A tryptophan in a strand near the end of the chain is the largest side chain at this site, among neighbours that include methionines, phenylalanines, prolines and charged residues. The target is a bacterial protein of the nuclear transport factor 2 family, and the binder is a nanobody. Every structure and binding effect described here comes from computation, not measurement.

Target sequence: MPDTTNTKSDLEILTQLNADFLASVQNGDVRRFEQILAEDFMASLPDFLLRDKKQFLDMMAAPRPFGELKADDVRIRLLGDFAIIHAHMTFRTADGVRRQGRYTDDWQRRDGKWLCVAANTFWEP

Starting nanobody: QVQLVESGGGLVQAGGSLRLSCAASRRSSSLVLMAWFRQAPGKEREFVAKILTRTGDTTYGDSVKGRFTISRDKGKNTVYLQMDSLKPEDTAVYYCAASAWFFPDSGAPYFSYWGQGTQVTVSS

Modelled complex:
Amino acid sequence: MPDTTNTKSDLEILTQLNADFLASVQNGDVRRFEQILAEDFMASLPDFLLRDKKQFLDMMAAPRPFGELKADDVRIRLLGDFAIIHAHMTFRTADGVRRQGRYTDDWQRRDGKWLCVAANTFWEP
Amino acid sequence: QVQLVESGGGLVQAGGSLRLSCAASRRSSSLVLMAWFRQAPGKEREFVAKILTRTGDTTYGDSVKGRFTISRDKGKNTVYLQMDSLKPEDTAVYYCAASAWFFPDSGAPYFSYWGQGTQVTVSS
Repeated sequence: MPDTTNTKSDLEILTQLNADFLASVQNGDVRRFEQILAEDFMASLPDFLLRDKKQFLDMMAAPRPFGELKADDVRIRLLGDFAIIHAHMTFRTADGVRRQGRYTDDWQRRDGKWLCVAANTFWEP
Repeated sequence: QVQLVESGGGLVQAGGSLRLSCAASRRSSSLVLMAWFRQAPGKEREFVAKILTRTGDTTYGDSVKGRFTISRDKGKNTVYLQMDSLKPEDTAVYYCAASAWFFPDSGAPYFSYWGQGTQVTVSS
């Protein structure tokens, strides 16, 4: 008999991975990012730089000038071994101002694991 | 982590010029924002100038606009502050600062890395 009692759906897995991604951004959790980012991961951010995995991890290791990072309006689109997570986000910058943005993160199942292959994010200046 | 090292401070007479340099360490990532701040004794740290490393766009504090110029080596994490027409009120410790996070209206709390500072003294 298949062992389905211990298997999470792709949707459940990607929901948790989205939460881990946000927590890792908020806390600078480079170790978690090493586990969930593909080796060919790239990020497009509002600073006009395209970052590879190494460059993104260097950014995540730096102290961040914001807190209270949250996502809502989350939509996960399963496209076979590929998935897209769309979300709205809010955060508070070091000057106390609440800001918002949106992101689209691309995920691919590789050797039985979901890995993030791309992130596209923008936020209010 | 990134280390920032300032140089070029010293004593100069009013009306004179100095050029400050700030070099980021070999362990630096791509920094996106670099800036100069200054602090005189008993005062809060004051924004002087900032530069976006990708675009070269600059912003200046009102008290130094027209007299100071921030610049960078293209392709390097090194910035300069050319200070002309110096006044006794420019006397301060000058700090280099940098961030890996881009927020265009950044004040001091947005900067993650700070140098040790270099003293500039402008005599009457």

Numbering runs sequentially along each chain, with no antibody scheme. Mutations are always in the nanobody, and each design is compared with the parent sequence, the best one so far. At the start, CDR3 makes most of the contacts, through Ala100 to Pro104, Pro109, Tyr110, Ser112 and Tyr113.

What happens when Arg54Tyr in CDR2 is combined with Ser112Asp in CDR3? Computed binding goes down sharply, and no reliable complex emerges. In the parent, Arg54 rests on target Leu49, while Ser112 hydrogen bonds to the backbone of target Pro63. An aspartate may be a poor partner for a backbone carbonyl, though this design cannot separate the two mutations.

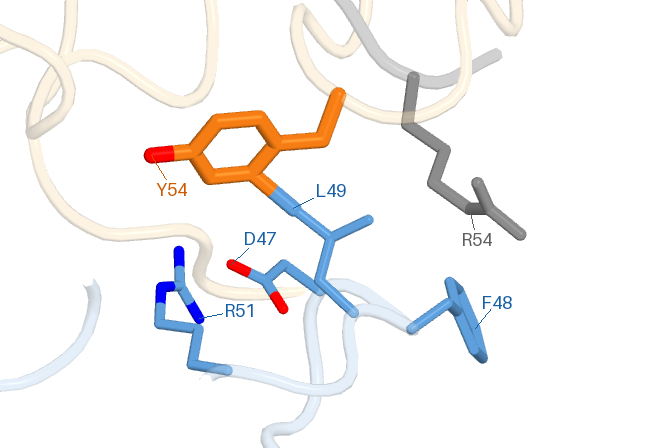
Arg54Tyr near target Asp47, Phe48, Leu49 and Arg51, with the old side chain gray, the new one orange and target residues blue. In every panel, a dashed line is a polar contact in that particular model; the discussion ignores those that don't recur across predictions.

How does the nanobody fare with Trp101Gln and Tyr110Ser? The pair is predicted to diminish binding greatly, leaving the pose uncertain. Trp101 lies against target Met59, Met60, Arg64, Pro65 and Phe66, and Tyr110 against target Pro65, Thr93 and Asp95. Smaller polar side chains probably cannot cover the same surface.

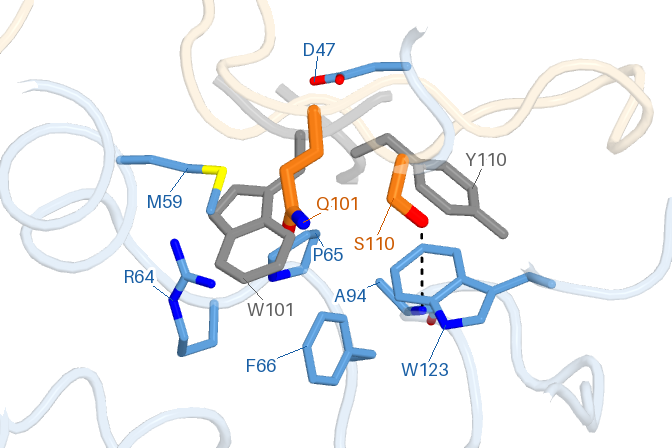
Trp101Gln and Tyr110Ser, with target Met59, Pro65, Phe66 and Ala94.

What about Trp101Leu with Ser112Arg? Computed binding falls steeply, again without a dependable pose. Leucine is hydrophobic but lacks the indole's breadth and its NH, a likely source of the hydrogen bond to the target's Met59 backbone. Arginine may also crowd target Pro63.

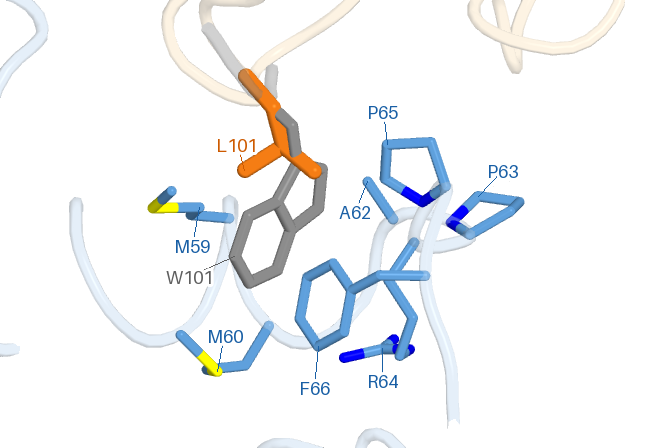
Trp101Leu laid onto the parent's pose, near target Met59, Met60, Pro65 and Phe66.

Which way do Val32Asn in CDR1 and Tyr110Asn move the prediction? Computed binding goes down. Val32 only grazes the target, whereas Asn32 hydrogen bonds to target Asp47. Asn110 still touches target Pro65 and forms hydrogen bonds with Asp95 and the Ala94 backbone, but no longer reaches Thr93. The new bonds apparently do not make up for the missing ring.

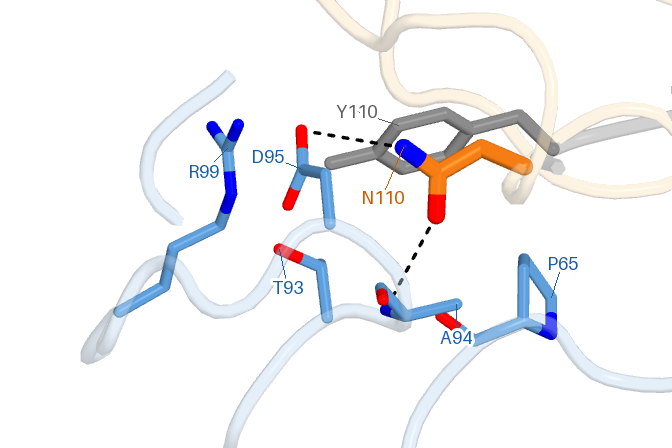
Tyr110Asn beside target Pro65, Thr93, Ala94 and Asp95.

What follows from Trp101Pro and Tyr110Phe? A large drop in binding is predicted, and the nanobody finds no convincing placement. Phe110 keeps a ring, while Pro101 removes the indole and constrains the backbone, making it the likelier cause.

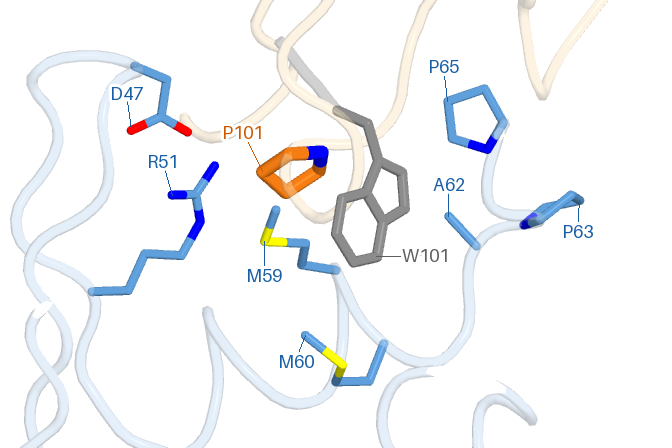
Trp101Pro laid onto the parent's pose, near target Met59, Met60, Pro63 and Pro65.

What if Arg54Tyr is paired with Val32Ser? This is predicted to boost binding, and both mutations enter the parent sequence. Ser32 turns a glancing contact into a hydrogen bond with target Asp47. Tyr54 covers target Phe48 as well as Leu49, and the nanobody's Thr53 also settles onto Leu49. A hydroxyl suits the carboxylate and a ring suits the hydrophobic pair, so either could contribute. In hindsight, Asp112 looks the likelier problem in the first design.

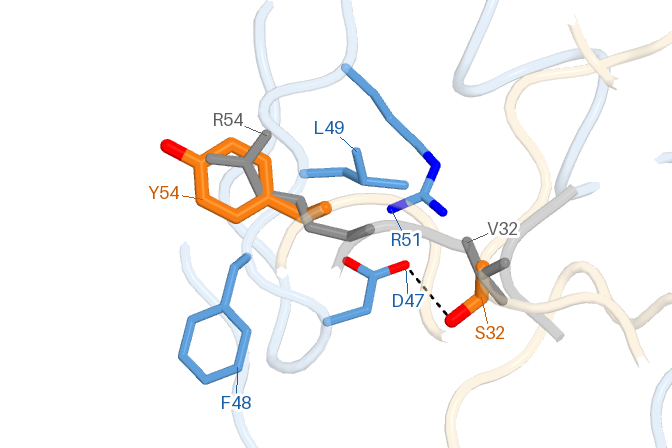
Val32Ser and Arg54Tyr against target Asp47, Phe48, Leu49 and Arg51.

How do Ser30Gly and Ser32Trp play out in CDR1? Computed binding goes down a long way. Position 30 loses its backbone hydrogen bond to target Arg51 and its contact with Gln55. Trp32 touches target Asp47 without hydrogen bonding, and CDR2 slips off target Phe48, perhaps displaced by the added bulk.

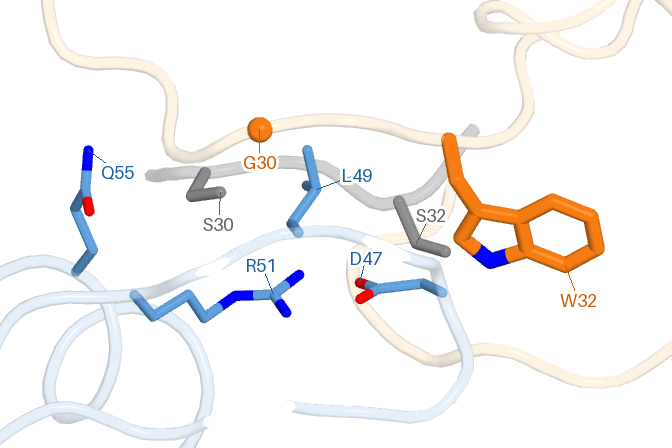
Ser32Trp and Ser30Gly, with target Asp47, Leu49, Arg51 and Gln55.

What is the effect of Ser28Pro with Phe102Tyr? They are predicted to diminish binding. Position 28 has no stable target contact in either form. Tyr102 keeps the contact with target Asp47 and a backbone hydrogen bond to target Trp123 but loses Pro46, suggesting that the hydroxyl shifts the ring.

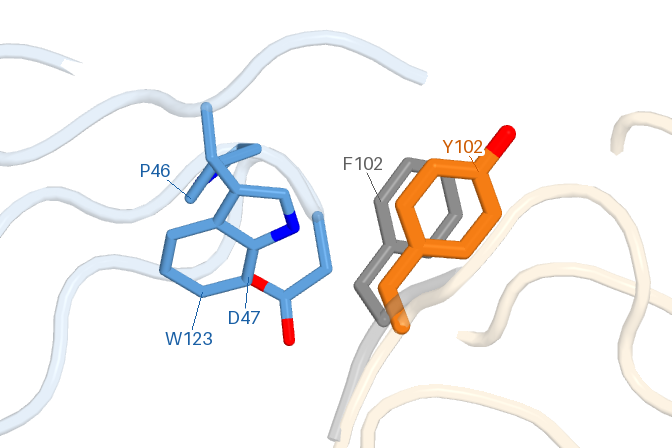
Phe102Tyr next to target Pro46, Asp47 and Trp123.

And Ser29Gly together with Tyr110Phe? Computed binding goes up, and this design becomes the parent sequence. Gly29 merely brushes target Asp58. Phe110 gives up the hydrogen bonds to target Thr93 and Asp95 but lies against both, along with Pro65 and Ala94, while the nanobody's Phe102 now reaches target Pro125. The ring seems to matter more than its hydroxyl.

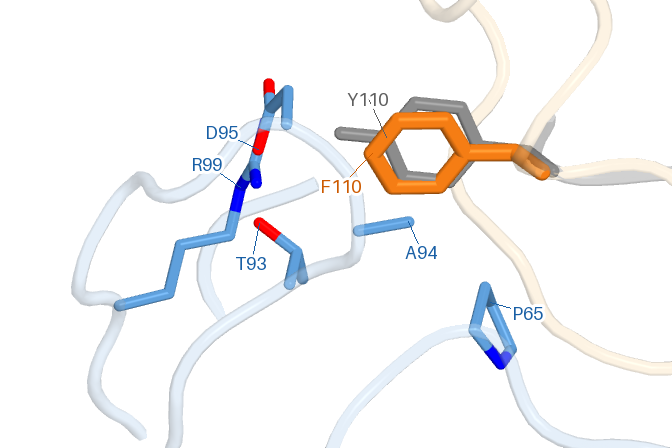
Tyr110Phe against target Pro65, Thr93, Ala94 and Asp95.

Where do Trp101Met and Phe110Val leave the design? Computed binding ends up far lower. Met101 retains only target Met59 and Phe66, and loses the hydrogen bond that Trp101 now makes to the target's Pro63 backbone. Val110 reaches only target Pro65. Hydrophobicity without size appears insufficient.

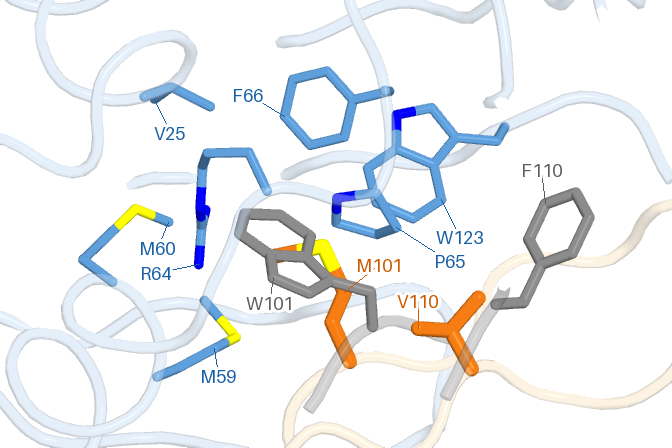
Trp101Met and Phe110Val, with target Met59, Met60, Pro65 and Phe66.

What comes of Tyr54Asn and Phe103Leu? They are predicted to diminish binding severely. Asn54 stays on target Phe48 and Leu49 and adds a hydrogen bond to the Phe48 backbone. Phe103, however, spans target Pro65, Phe66, Phe91, Thr93, Arg99, Trp123 and Pro125, of which Leu103 keeps only Pro65. Leaving this aromatic pocket underfilled is probably the main cost.

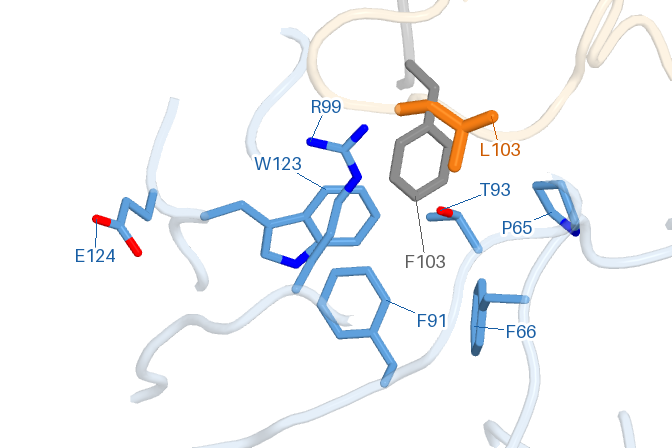
Phe103Leu among target Pro65, Phe66, Phe91 and Trp123.

Does Ala100Pro with Phe110Tyr change the picture? Computed binding holds about level, so the parent sequence stays. Pro100 keeps target Met59 and adds Ala62 and a backbone hydrogen bond to Arg51. Tyr110 restores hydrogen bonds to target Thr93 and Asp95. These gains may be offset as Phe103 leaves target Arg99 and Tyr113 leaves target Pro63.

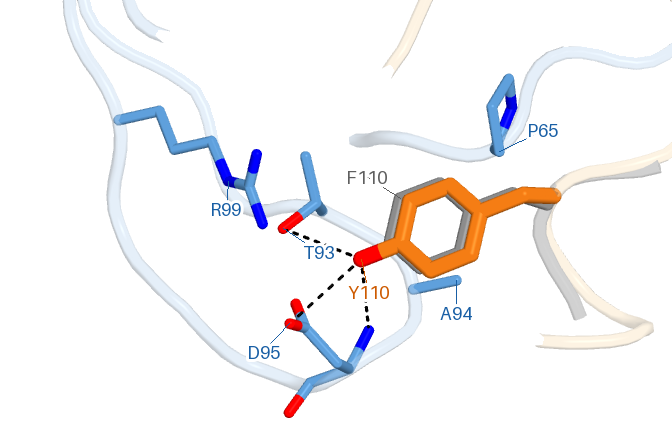
Phe110Tyr beside target Pro65, Thr93, Ala94 and Asp95.

How does the interface respond to Arg27Glu in CDR1 and Phe102Met? Computed binding goes down. Arg27 barely reaches target Asp58, and Glu27, which shares that residue's charge, makes no lasting contact. Met102 keeps target Asp47 and the backbone bond to Trp123 but loses Pro46 and Pro125, which a flat ring probably fits better.

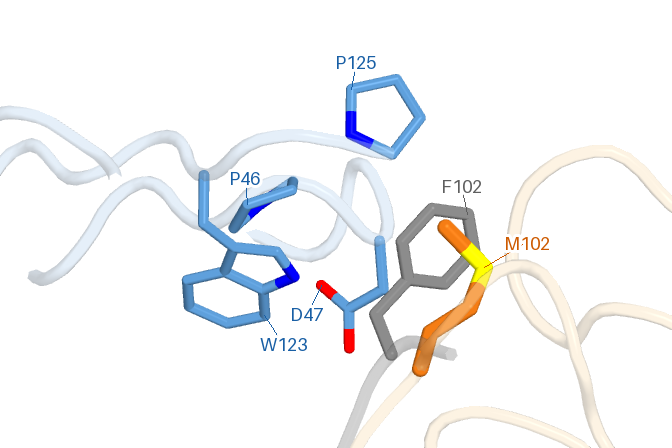
Phe102Met with target Pro46, Asp47, Trp123 and Pro125.

What do Ser32Val and Ser112Ala do? Together they are predicted to diminish binding markedly. Each removes a hydroxyl and a hydrogen bond, to target Asp47 and the target's Pro63 backbone respectively. The nanobody's Ser30 also loses its bond to target Arg51. These small polar residues may hold the loops in position.

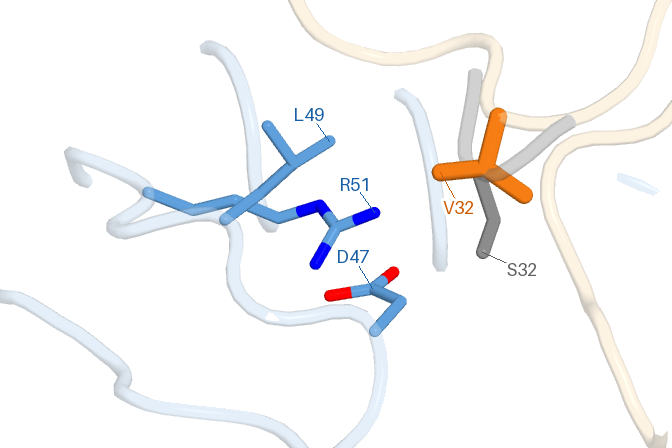
Ser32Val near target Asp47, Leu49 and Arg51.

What about Pro104Arg and Ala108Pro in CDR3? Computed binding goes up, and both are carried forward. Arg104 touches target Pro125 as the proline did, and position 108 stays clear of the target. The nanobody's Asp105 gains a salt bridge with target Arg99, though it also nears the like-charged Asp95. The mutated residues' own contacts do not explain the gain, which may come from a reshaped loop.

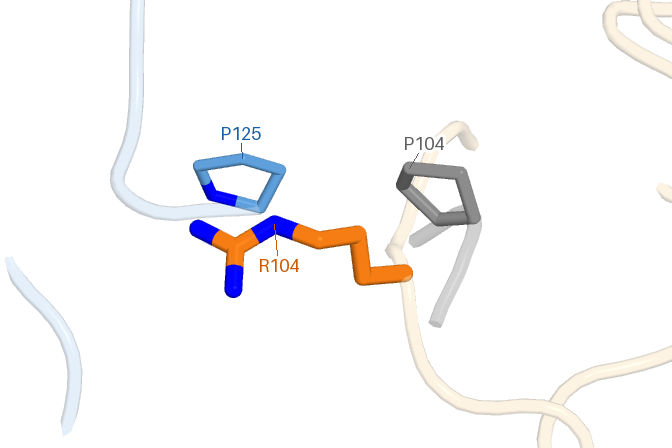
Pro104Arg beside target Pro125.

What results from Trp101Asp and Phe102Arg? Computed binding plunges, and no trustworthy pose remains. The parent's rings cover largely nonpolar target surface, including Val25, Met59, Phe66 and Pro46. Charged side chains would shed water there with little in return.

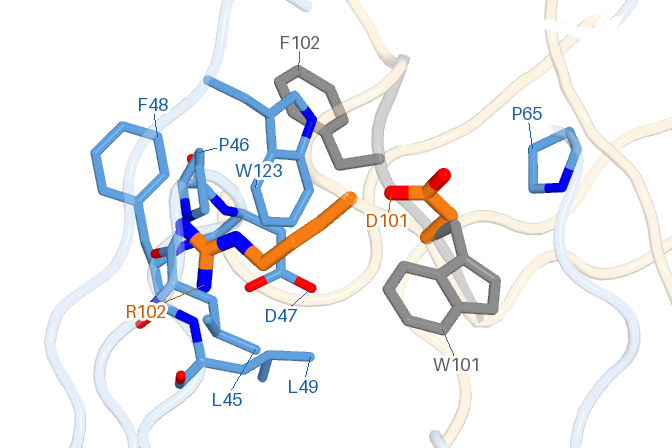
Trp101Asp and Phe102Arg laid onto the parent's pose, near target Pro46, Asp47, Pro65 and Trp123.

How does Phe103Tyr fare alongside Tyr113Leu? A heavy loss of binding is predicted. Tyr103 keeps most of its pocket but loses target Phe66, perhaps because the hydroxyl fits poorly. Leu113 lets go of target Ala62 and Pro63, and Trp101 loses its hydrogen bond to that proline's backbone. Either mutation could be responsible.

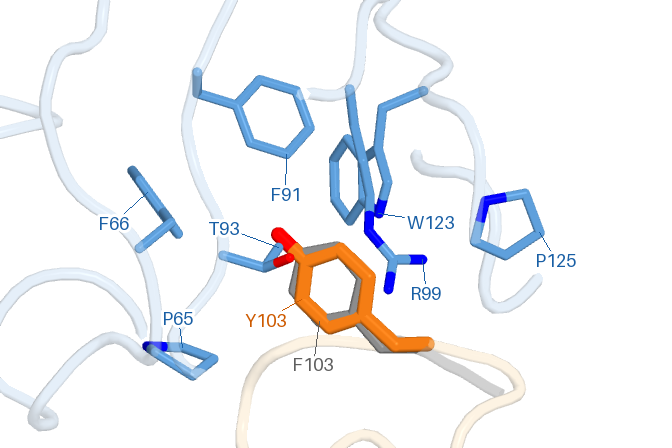
Phe103Tyr among target Pro65, Phe66, Phe91 and Trp123.

The best design overall carries Ser29Gly, Val32Ser, Arg54Tyr, Pro104Arg, Ala108Pro and Tyr110Phe. Its computed binding is far above that of the starting nanobody, and its interface is modelled with confidence.

Final nanobody: QVQLVESGGGLVQAGGSLRLSCAASRRSGSLSLMAWFRQAPGKEREFVAKILTYTGDTTYGDSVKGRFTISRDKGKNTVYLQMDSLKPEDTAVYYCAASAWFFRDSGPPFFSYWGQGTQVTVSS

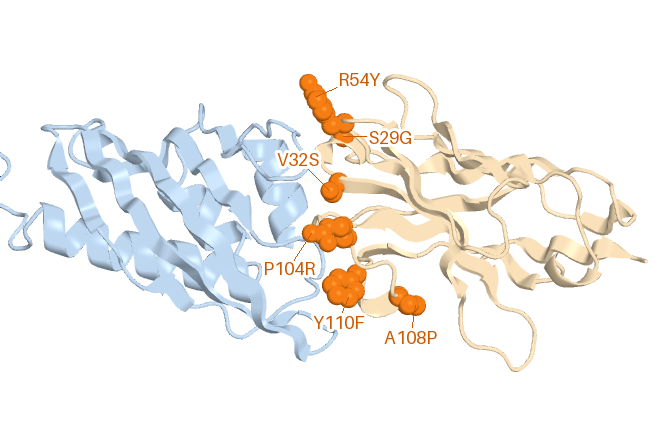
The final complex, with the target pale blue, the nanobody pale orange and side chains that differ from the start as orange spheres.

Because the mutations come in pairs, preferences at single positions are inferences. The predictions favor an aromatic CDR3 core: Trp101 on the target surface around Met59, Met60 and Phe66, Phe102 against target Pro46 and Pro125, and Phe103 in the pocket lined by target Phe66, Phe91 and Trp123. Position 110 suits phenylalanine or tyrosine over target Pro65 and Thr93, with Tyr113 on target Ala62 and Pro63.

Around that core, they favor small hydrogen-bonding residues, with Ser32 at target Asp47, Ser112 at the target's Pro63 backbone and Ser30 near target Arg51. The best design also places Tyr54 over target Phe48 and Leu49, and Asp105 by target Arg99. They argue against shrinking or charging the core rings, adding a hydroxyl at 102 or 103, and trading the serines at 32 and 112 for bulky or nonpolar side chains.